User: How can a small helical protein grip a surface that mixes exposed aromatic rings, cysteines, prolines and charged side chains? The target is a GIY-YIG nuclease family protein from Planctomycetota, possibly a single domain of it, and the binder is a 76-residue minibinder.

Target: MENSGIYFITCECFGAKFVKVGRSTDVASRRRELQCGCPFELVIEYVQPVDEEEAIMQERRYRAKLRSLLQRIQQADAWQLSASENLMPRWFPFVGEIEAHVLELKNEESPESSVATDQQAMLF

Starting binder: SLEEIKEEIREILRNNYGDAAEEFIDLIDAYILSLPIRLGSLKNLPEPDPEAIEKIKEEEAEKLLEMLKEYVKENQ

Structure prediction before any mutation:
Amino acid sequence: MENSGIYFITCECFGAKFVKVGRSTDVASRRRELQCGCPFELVIEYVQPVDEEEAIMQERRYRAKLRSLLQRIQQADAWQLSASENLMPRWFPFVGEIEAHVLELKNEESPESSVATDQQAMLF
Amino acid sequence: SLEEIKEEIREILRNNYGDAAEEFIDLIDAYILSLPIRLGSLKNLPEPDPEAIEKIKEEEAEKLLEMLKEYVKENQ
Repeated sequence: MENSGIYFITCECFGAKFVKVGRSTDVASRRRELQCGCPFELVIEYVQPVDEEEAIMQERRYRAKLRSLLQRIQQADAWQLSASENLMPRWFPFVGEIEAHVLELKNEESPESSVATDQQAMLF
Repeated sequence: SLEEIKEEIREILRNNYGDAAEEFIDLIDAYILSLPIRLGSLKNLPEPDPEAIEKIKEEEAEKLLEMLKEYVKENQ
């Protein structure tokens, strides 16, 4: 797993899982720093390698995407509230379309990327 | 009230982890914010009125407060 770029870190707190998006040139060190203030284990789910210049824009894109998915989830449930005054949440519930999006990114750049380069393209 | 419970949670985290707790305090807000999503997908119940929703949120926040108090003690 890469150690520099856009990171997706998860935390499971009493059965509910959340994901945080950020950028770092040393993601292992960033995780340790976050862990100091968090009583629950933090897991690096995925790191997308990007140049530092590109990382600023890409982090904003991913955070905006997660915000839009969160809004869609909240609007689909009649139980949602106006308590979503935080327009810039730093942790997102790791469920539904949010979970699917992160796992999709992870699969595209981990095993499928390697397989597509070596096997799929060569065979057909 | 829900806000009073949230303030107690924040105090516990700040007292035990100092300034480093601020990132995790943001997670607590997300935990409570996600409650309607998690309840809707898990219980498959008719939608209750707004007061019932607020009471459910308070009950879940109190559970979180108690679990966090015990967890922090055991990991001191």

Expert: It has to cover nonpolar surface without stranding polar groups away from water. The binder's second helix lies across target Phe18 and Trp91, while its first and third helices reach the target loop around Pro39. Every structure here is modelled, and each effect on binding is a computational judgment of the predicted interface, not a measurement. Each design is compared with the parent sequence, the best one so far.

User: What does p.Asp26Arg do? Binder Asp26 forms a salt bridge with target Arg90.

Expert: Predicted affinity is essentially unchanged, and the parent sequence stays. Arg26 still lies against Arg90, despite their like charges, while binder Glu23 gains a hydrogen bond to target Trp91. The original salt bridge seems dispensable, perhaps because water screens these charges.

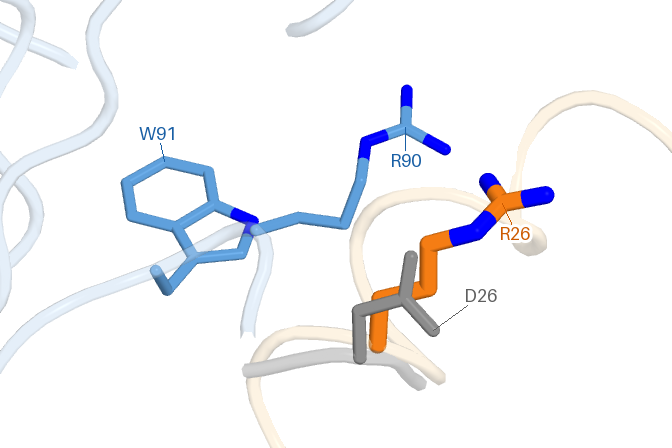
The p.Asp26Arg edit beside target Arg90 and Trp91, with the old side chain gray, the new one orange and target residues blue. The close-ups each come from a single predicted structure, whose polar contacts are dashed; a bond that most other predictions lack is treated as absent in the text.

User: And p.Tyr17Ile + p.Ser34Gly? Tyr17, in the first helix, touches target Gly37 and Pro39; Ser34, in the second, touches target Pro93.

Expert: The design ranks lower and is dropped. The model finds no dependable binding arrangement, so there are no new contacts to read. Losing a flat ring could reduce packing, and glycine could loosen the helix, but the effects cannot be separated.

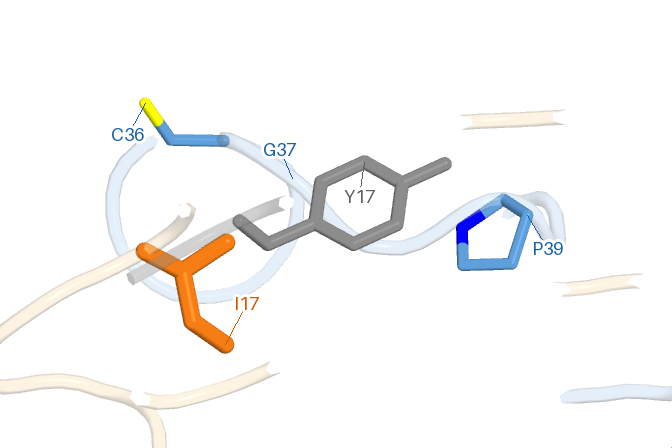
The p.Tyr17Ile edit with target Cys36, Gly37 and Pro39.

User: What about p.Leu27Val + p.Leu68Ile? Leu27, in the second helix, nestles against target Cys11, Phe18 and Trp91. Leu68, in the third, grazes target Phe14, Pro39 and Phe40.

Expert: The ranking holds about level, so neither edit is kept. Val27 touches target Cys11, Cys13 and Trp91, and Ile68 rests on target Phe14. Both remain aliphatic, which probably explains the tolerance.

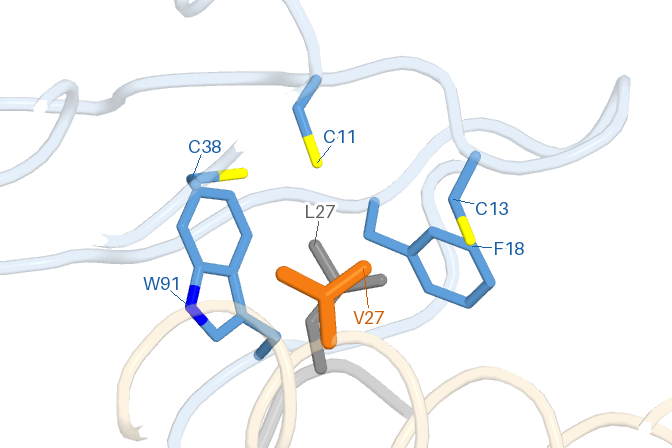
The p.Leu27Val edit among target Cys11, Cys13, Phe18, Cys38 and Trp91.

User: How does p.Ala21Glu + p.Glu23Pro fare? Loop residue Ala21 brushes target Gly37. Glu23, early in the second helix, forms salt bridges with target Lys20, Arg30 and Arg90.

Expert: Predicted affinity decreases, and the pair is discarded. Glu21 packs against target Gly37. Pro23 preserves a contact with target Leu34 and a backbone hydrogen bond to Trp91, but cannot form salt bridges. Removing an acid from this basic patch is a plausible cause, though Glu21 may contribute.

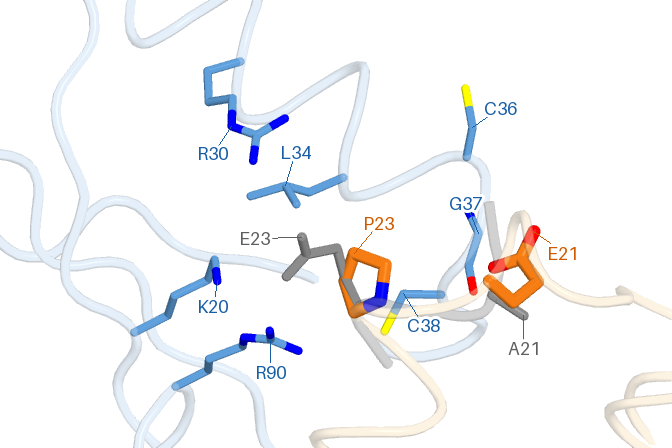
The p.Ala21Glu + p.Glu23Pro edits near target Lys20, Arg30, Leu34, Gly37 and Arg90.

User: What happens with p.Leu33Tyr? Leu33, on the second helix, contacts target Ser84.

Expert: The modelled interface improves, making this the parent sequence. Tyr33 reaches target Leu70, Asn86, Pro89 and Pro93 and hydrogen-bonds to the backbone of Trp91. Tyrosine seems well suited here: its ring covers nonpolar surface, including prolines, and its hydroxyl can satisfy a backbone group.

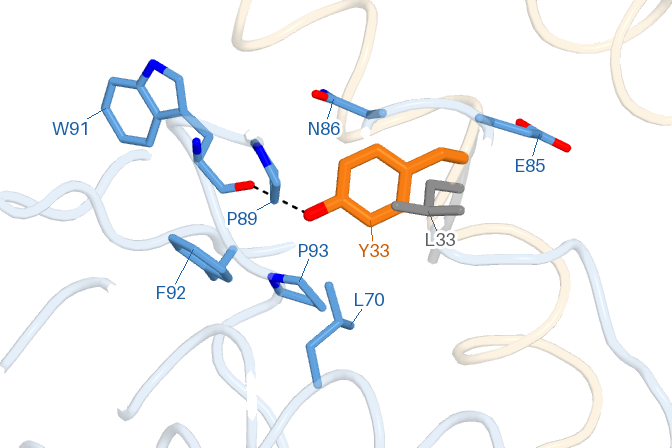
The p.Leu33Tyr edit among target Leu70, Asn86, Pro89, Trp91 and Pro93.

User: And p.Leu27Ala + p.Leu45Tyr? Leu27 still meets target Cys11, Phe18 and Trp91, and loop residue Leu45 touches target Trp79.

Expert: This ranks lower and is set aside. Ala27 retains only target Trp91, Tyr45 finds no consistent partner, and the binder shifts position. Alanine may underfill a pocket that valine could still occupy, although the loop edit also costs a contact.

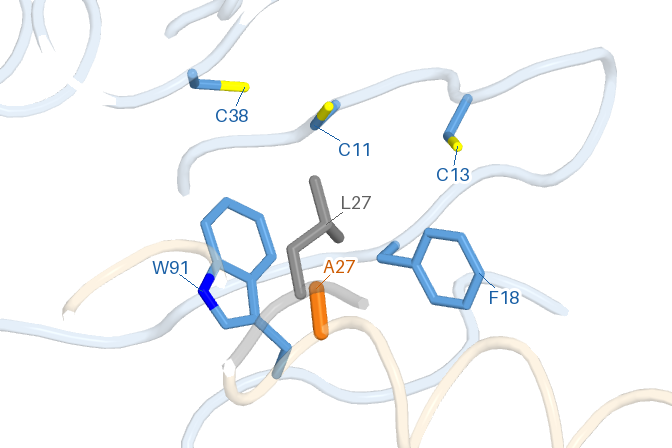
The p.Leu27Ala edit with target Cys11, Phe18 and Trp91.

User: What does p.Leu27Lys do among those same target residues?

Expert: Predicted affinity decreases sharply, so Leu27 stays. No reliable bound structure emerges. Lysine would probably have to shed water from its charged tip among cysteines and aromatic rings, with too little in return.

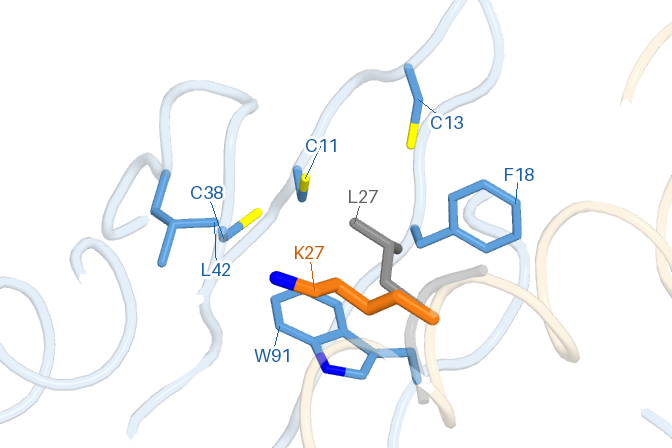
The p.Leu27Lys edit with target Cys11, Cys13, Phe18 and Trp91.

User: Consider p.Tyr31Phe + p.Ile37Thr, both in the second helix. Tyr31 covers target Cys13, Phe14, Ala16 and Phe18; Ile37 meets target Ile73 and Gln74.

Expert: The modelled interface deteriorates, and the parent sequence stands. Phe31 loses target Ala16, while Thr37 only skims target Ile73 and Val95. Putting a smaller, polar residue against the target's helix may be the larger cost, but neither edit is tested alone.

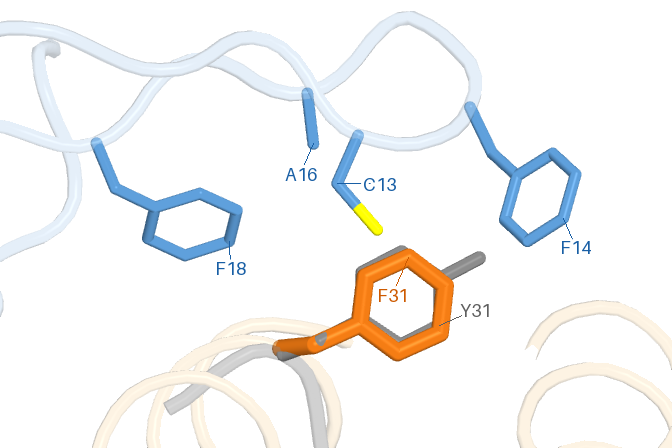
The p.Tyr31Phe edit with target Cys13, Phe14, Ala16 and Phe18.

User: What of p.Phe24Met + p.Met67Lys? Phe24, in the second helix, lies along the target loop from Gly37 to Phe40. Met67, in the third, touches target Phe14.

Expert: Predicted affinity increases, and both edits carry forward. Met24 keeps the same partners, while Lys67 adds target Pro39 and Phe40 to Phe14. Lysine's hydrocarbon stem can pack while its tip stays wet, but the gain cannot be assigned to either edit.

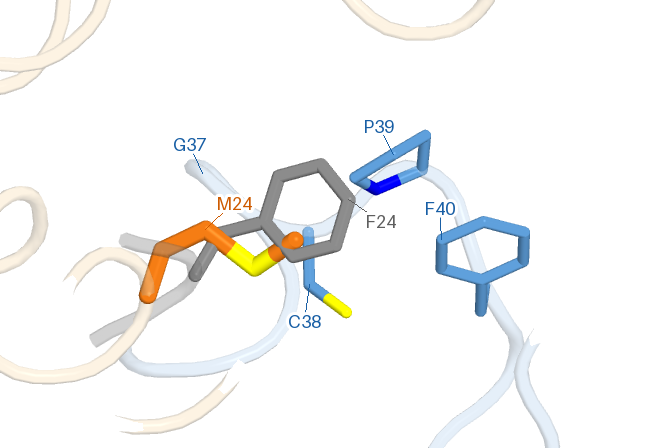
The p.Phe24Met edit against target Gly37, Cys38, Pro39 and Phe40.

User: And p.Leu45Glu + p.Lys63Glu? Leu45 now has only a glancing contact with target Trp79, and Lys63, in the third helix, rests on target Phe14.

Expert: The design ranks far lower and is abandoned. Glu45 has no stable partner, Glu63 hardly reaches target Phe14, and binder Tyr71 loses a hydrogen bond to the backbone of target Gln35. Acids may be poor neighbors for these aromatic rings, though such modest contact changes do not fully explain the drop.

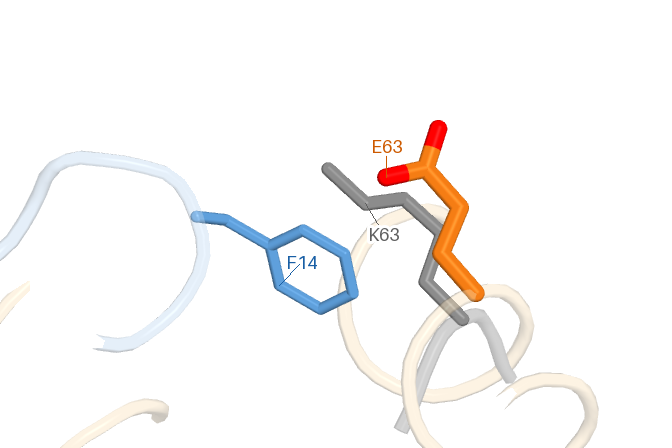
The p.Lys63Glu edit beside target Phe14.

User: What does p.Tyr71Phe change? Tyr71, in the third helix, packs along target Cys36 to Pro39 and hydrogen-bonds to the backbone of Gln35, Cys36 and Cys38.

Expert: Predicted affinity decreases, so tyrosine remains. Phe71 still covers target Gly37, Cys38 and Pro39, but the hydrogen bonds disappear. Since only a hydroxyl is removed, that group probably helps anchor the ring to this loop.

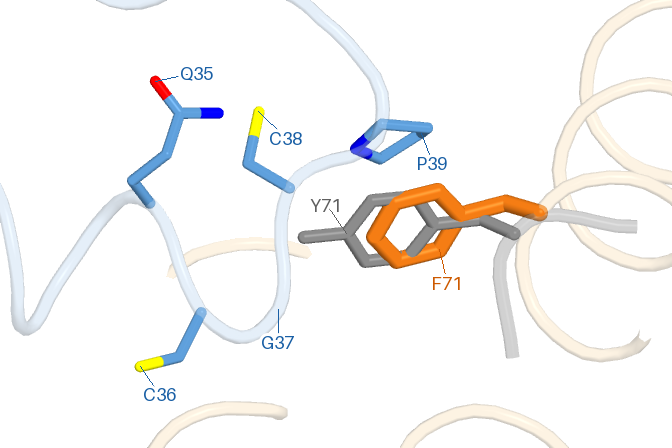
The p.Tyr71Phe edit along the target loop from Gln35 to Pro39.

User: What about p.Leu27Asp + p.Tyr71Phe? Tyr71 has those same contacts, and Leu27 now touches target Cys11, Cys13, Phe18 and Trp91.

Expert: The modelled interface deteriorates severely, and neither edit survives. The binder can no longer be placed with confidence. Phe71 alone costs less, so Asp27 likely adds the damage. Together with the lysine result, this suggests the pocket disfavors either charge.

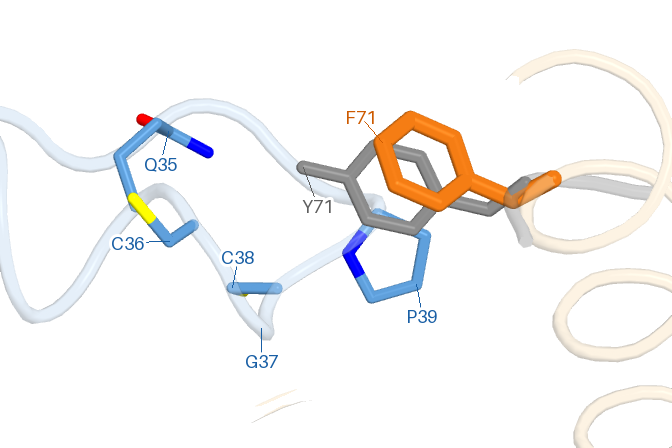
The p.Tyr71Phe edit, laid onto the parent sequence's pose, with target Gln35 to Pro39.

User: How about p.Leu27Trp + p.Tyr31Met? Leu27 sits in that pocket, and Tyr31 spans target Cys13, Phe14, Ala16 and Phe18.

Expert: It ranks much lower, leaving the parent sequence in place. Trp27 touches target Cys13, Phe40 and Trp91 but misses Cys11 and Phe18. Met31 loses target Phe14, and binder Met24 loses target Pro39 and Phe40. Tryptophan may be too bulky and displace its neighbor, though the missing ring at position 31 could also matter.

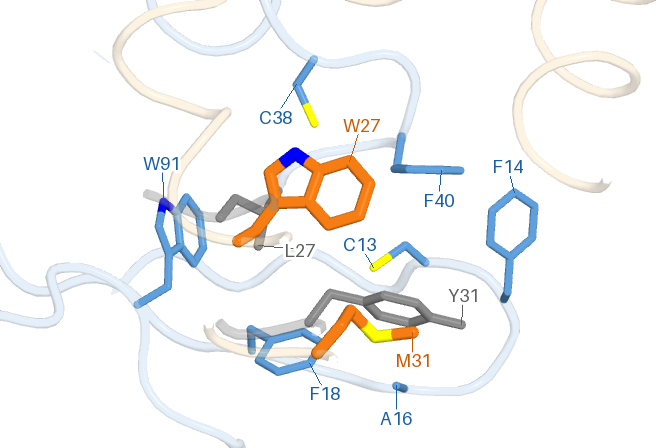
The p.Leu27Trp + p.Tyr31Met edits near target Cys13, Phe14, Phe18, Phe40 and Trp91.

User: And p.Tyr17Phe + p.Met24Tyr? Tyr17 now contacts target Cys36 and Gly37, and Met24 runs from target Gly37 to Phe40.

Expert: The design ranks higher and becomes the parent sequence. Phe17 keeps both partners, Tyr24 covers target Cys38, Pro39 and Phe40, and binder Leu13 gains target Gly37. Rings could suit this loop, but the earlier gain came with a ring removed from position 24, so the contacts offer no clear explanation.

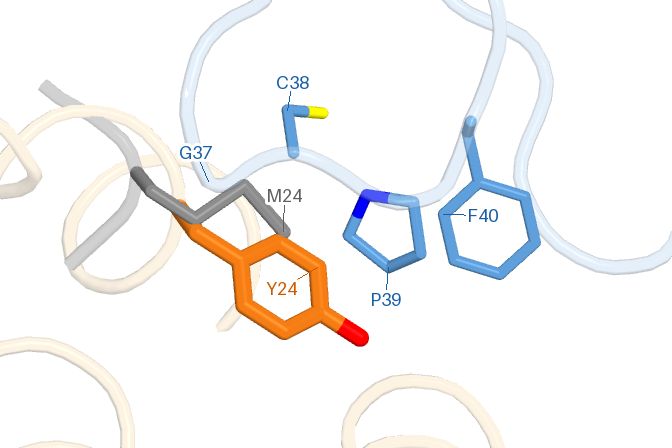
The p.Met24Tyr edit against target Gly37, Cys38, Pro39 and Phe40.

User: What does p.Lys67Ala do? Lys67 touches target Phe14, Pro39 and Phe40.

Expert: Predicted affinity increases, and alanine is adopted. Ala67 keeps target Pro39 and Phe40 but lets go of Phe14. Binder Leu68 gains target Pro39, Leu42 gains target Val95, and Leu45 forms a backbone hydrogen bond to target Trp79. A small, helix-favoring residue may let the binder settle better, so lysine's length and charge were apparently unnecessary.

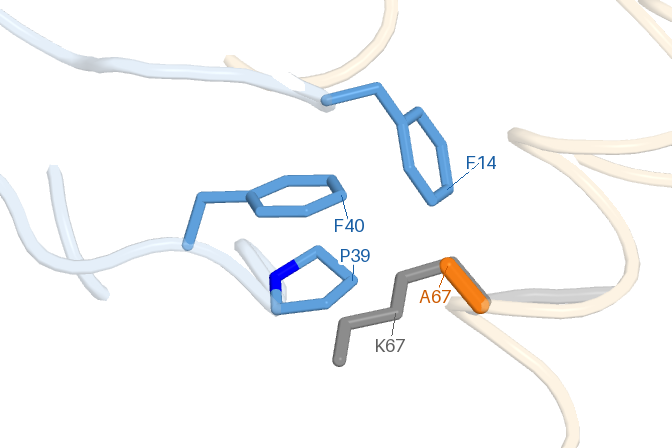
The p.Lys67Ala edit with target Phe14, Pro39 and Phe40.

User: And p.Ala30Lys? Ala30, in the second helix, faces target Phe18 and Trp91.

Expert: The ranking falls steeply, and Ala30 stays. The prediction yields no trustworthy placement. Where a methyl group fits against these rings, a long, charged side chain probably has neither room nor enough water.

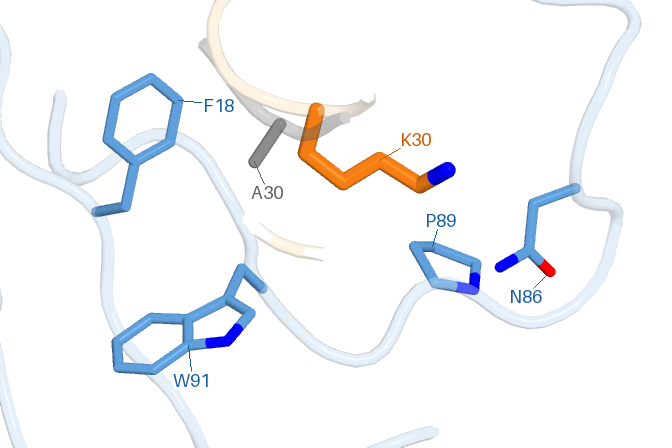
The p.Ala30Lys edit near target Phe18, Asn86, Pro89 and Trp91.

User: What about p.Pro36Ala + p.Glu47Gln? Pro36, in the second helix, touches target Trp79 and Ser82. Loop residue Glu47 lies on target Trp79 and hydrogen-bonds to the backbone of Gln80 and Leu81.

Expert: Predicted affinity decreases greatly, and the pair is rejected. Ala36 merely brushes target Gln80, and Gln47 keeps Trp79 without the hydrogen bonds. Binder Tyr33 also loses target Leu70, Pro89 and its bond to Trp91. Proline's shape and glutamate's strength as a hydrogen-bond acceptor may both help hold this region, but their shares are unresolved.

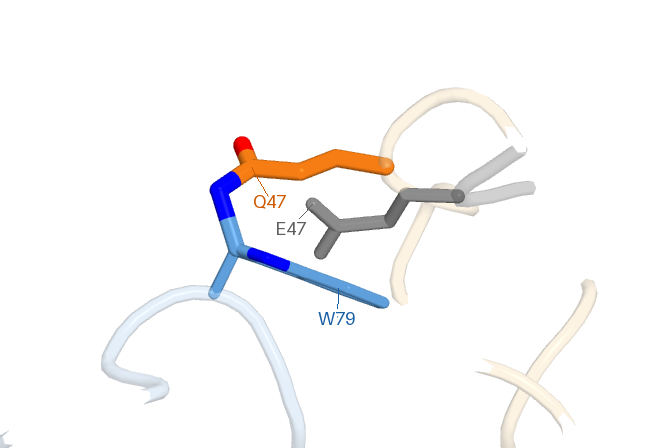
The p.Glu47Gln edit beside target Trp79, with the old binder laid onto the new pose.

User: Which design is best overall, and what does this target want?

Expert: The best carries p.Tyr17Phe + p.Phe24Tyr + p.Leu33Tyr + p.Met67Ala relative to the start. It ranks far higher, with a confidently predicted interface.

Final binder: SLEEIKEEIREILRNNFGDAAEEYIDLIDAYIYSLPIRLGSLKNLPEPDPEAIEKIKEEEAEKLLEALKEYVKENQ

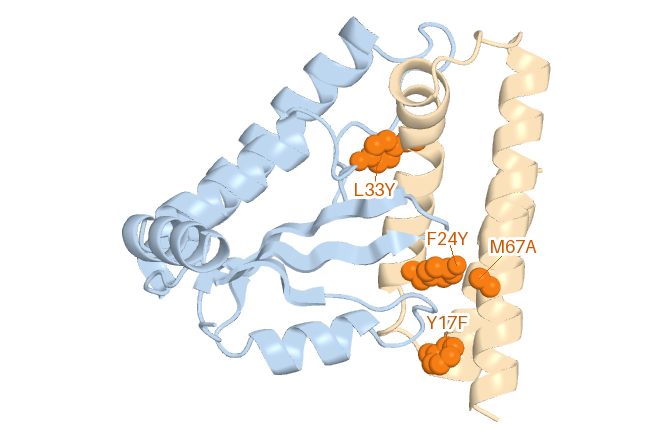
The final complex, with the target pale blue, the binder pale orange and side chains that differ from the start as orange spheres.

The predictions favor a snug nonpolar center on the binder's second helix: a medium aliphatic residue at 27 and a small one at 30, facing target Phe18 and Trp91. Tyrosine at 33 adds packing and a bond to the target backbone.

Around the target's Pro39 loop, they favor alanine over lysine at binder position 67 and tyrosine over phenylalanine at 71, although the final model no longer shows Tyr71's hydrogen bonds. Binder Phe17 and Tyr24 are supported only as a pair.

Paired edits also suggest keeping binder Glu23 near target Lys20, Tyr31 near target Phe18, Ile37 against target Ile73, and Pro36 and Glu47 at target Trp79. The charge at binder position 26 seems flexible. The predictions most strongly disfavor charge at 27 and lysine at 30, and they warn, with less certainty about the culprit, against tryptophan or alanine at 27 and acids at 45 and 63.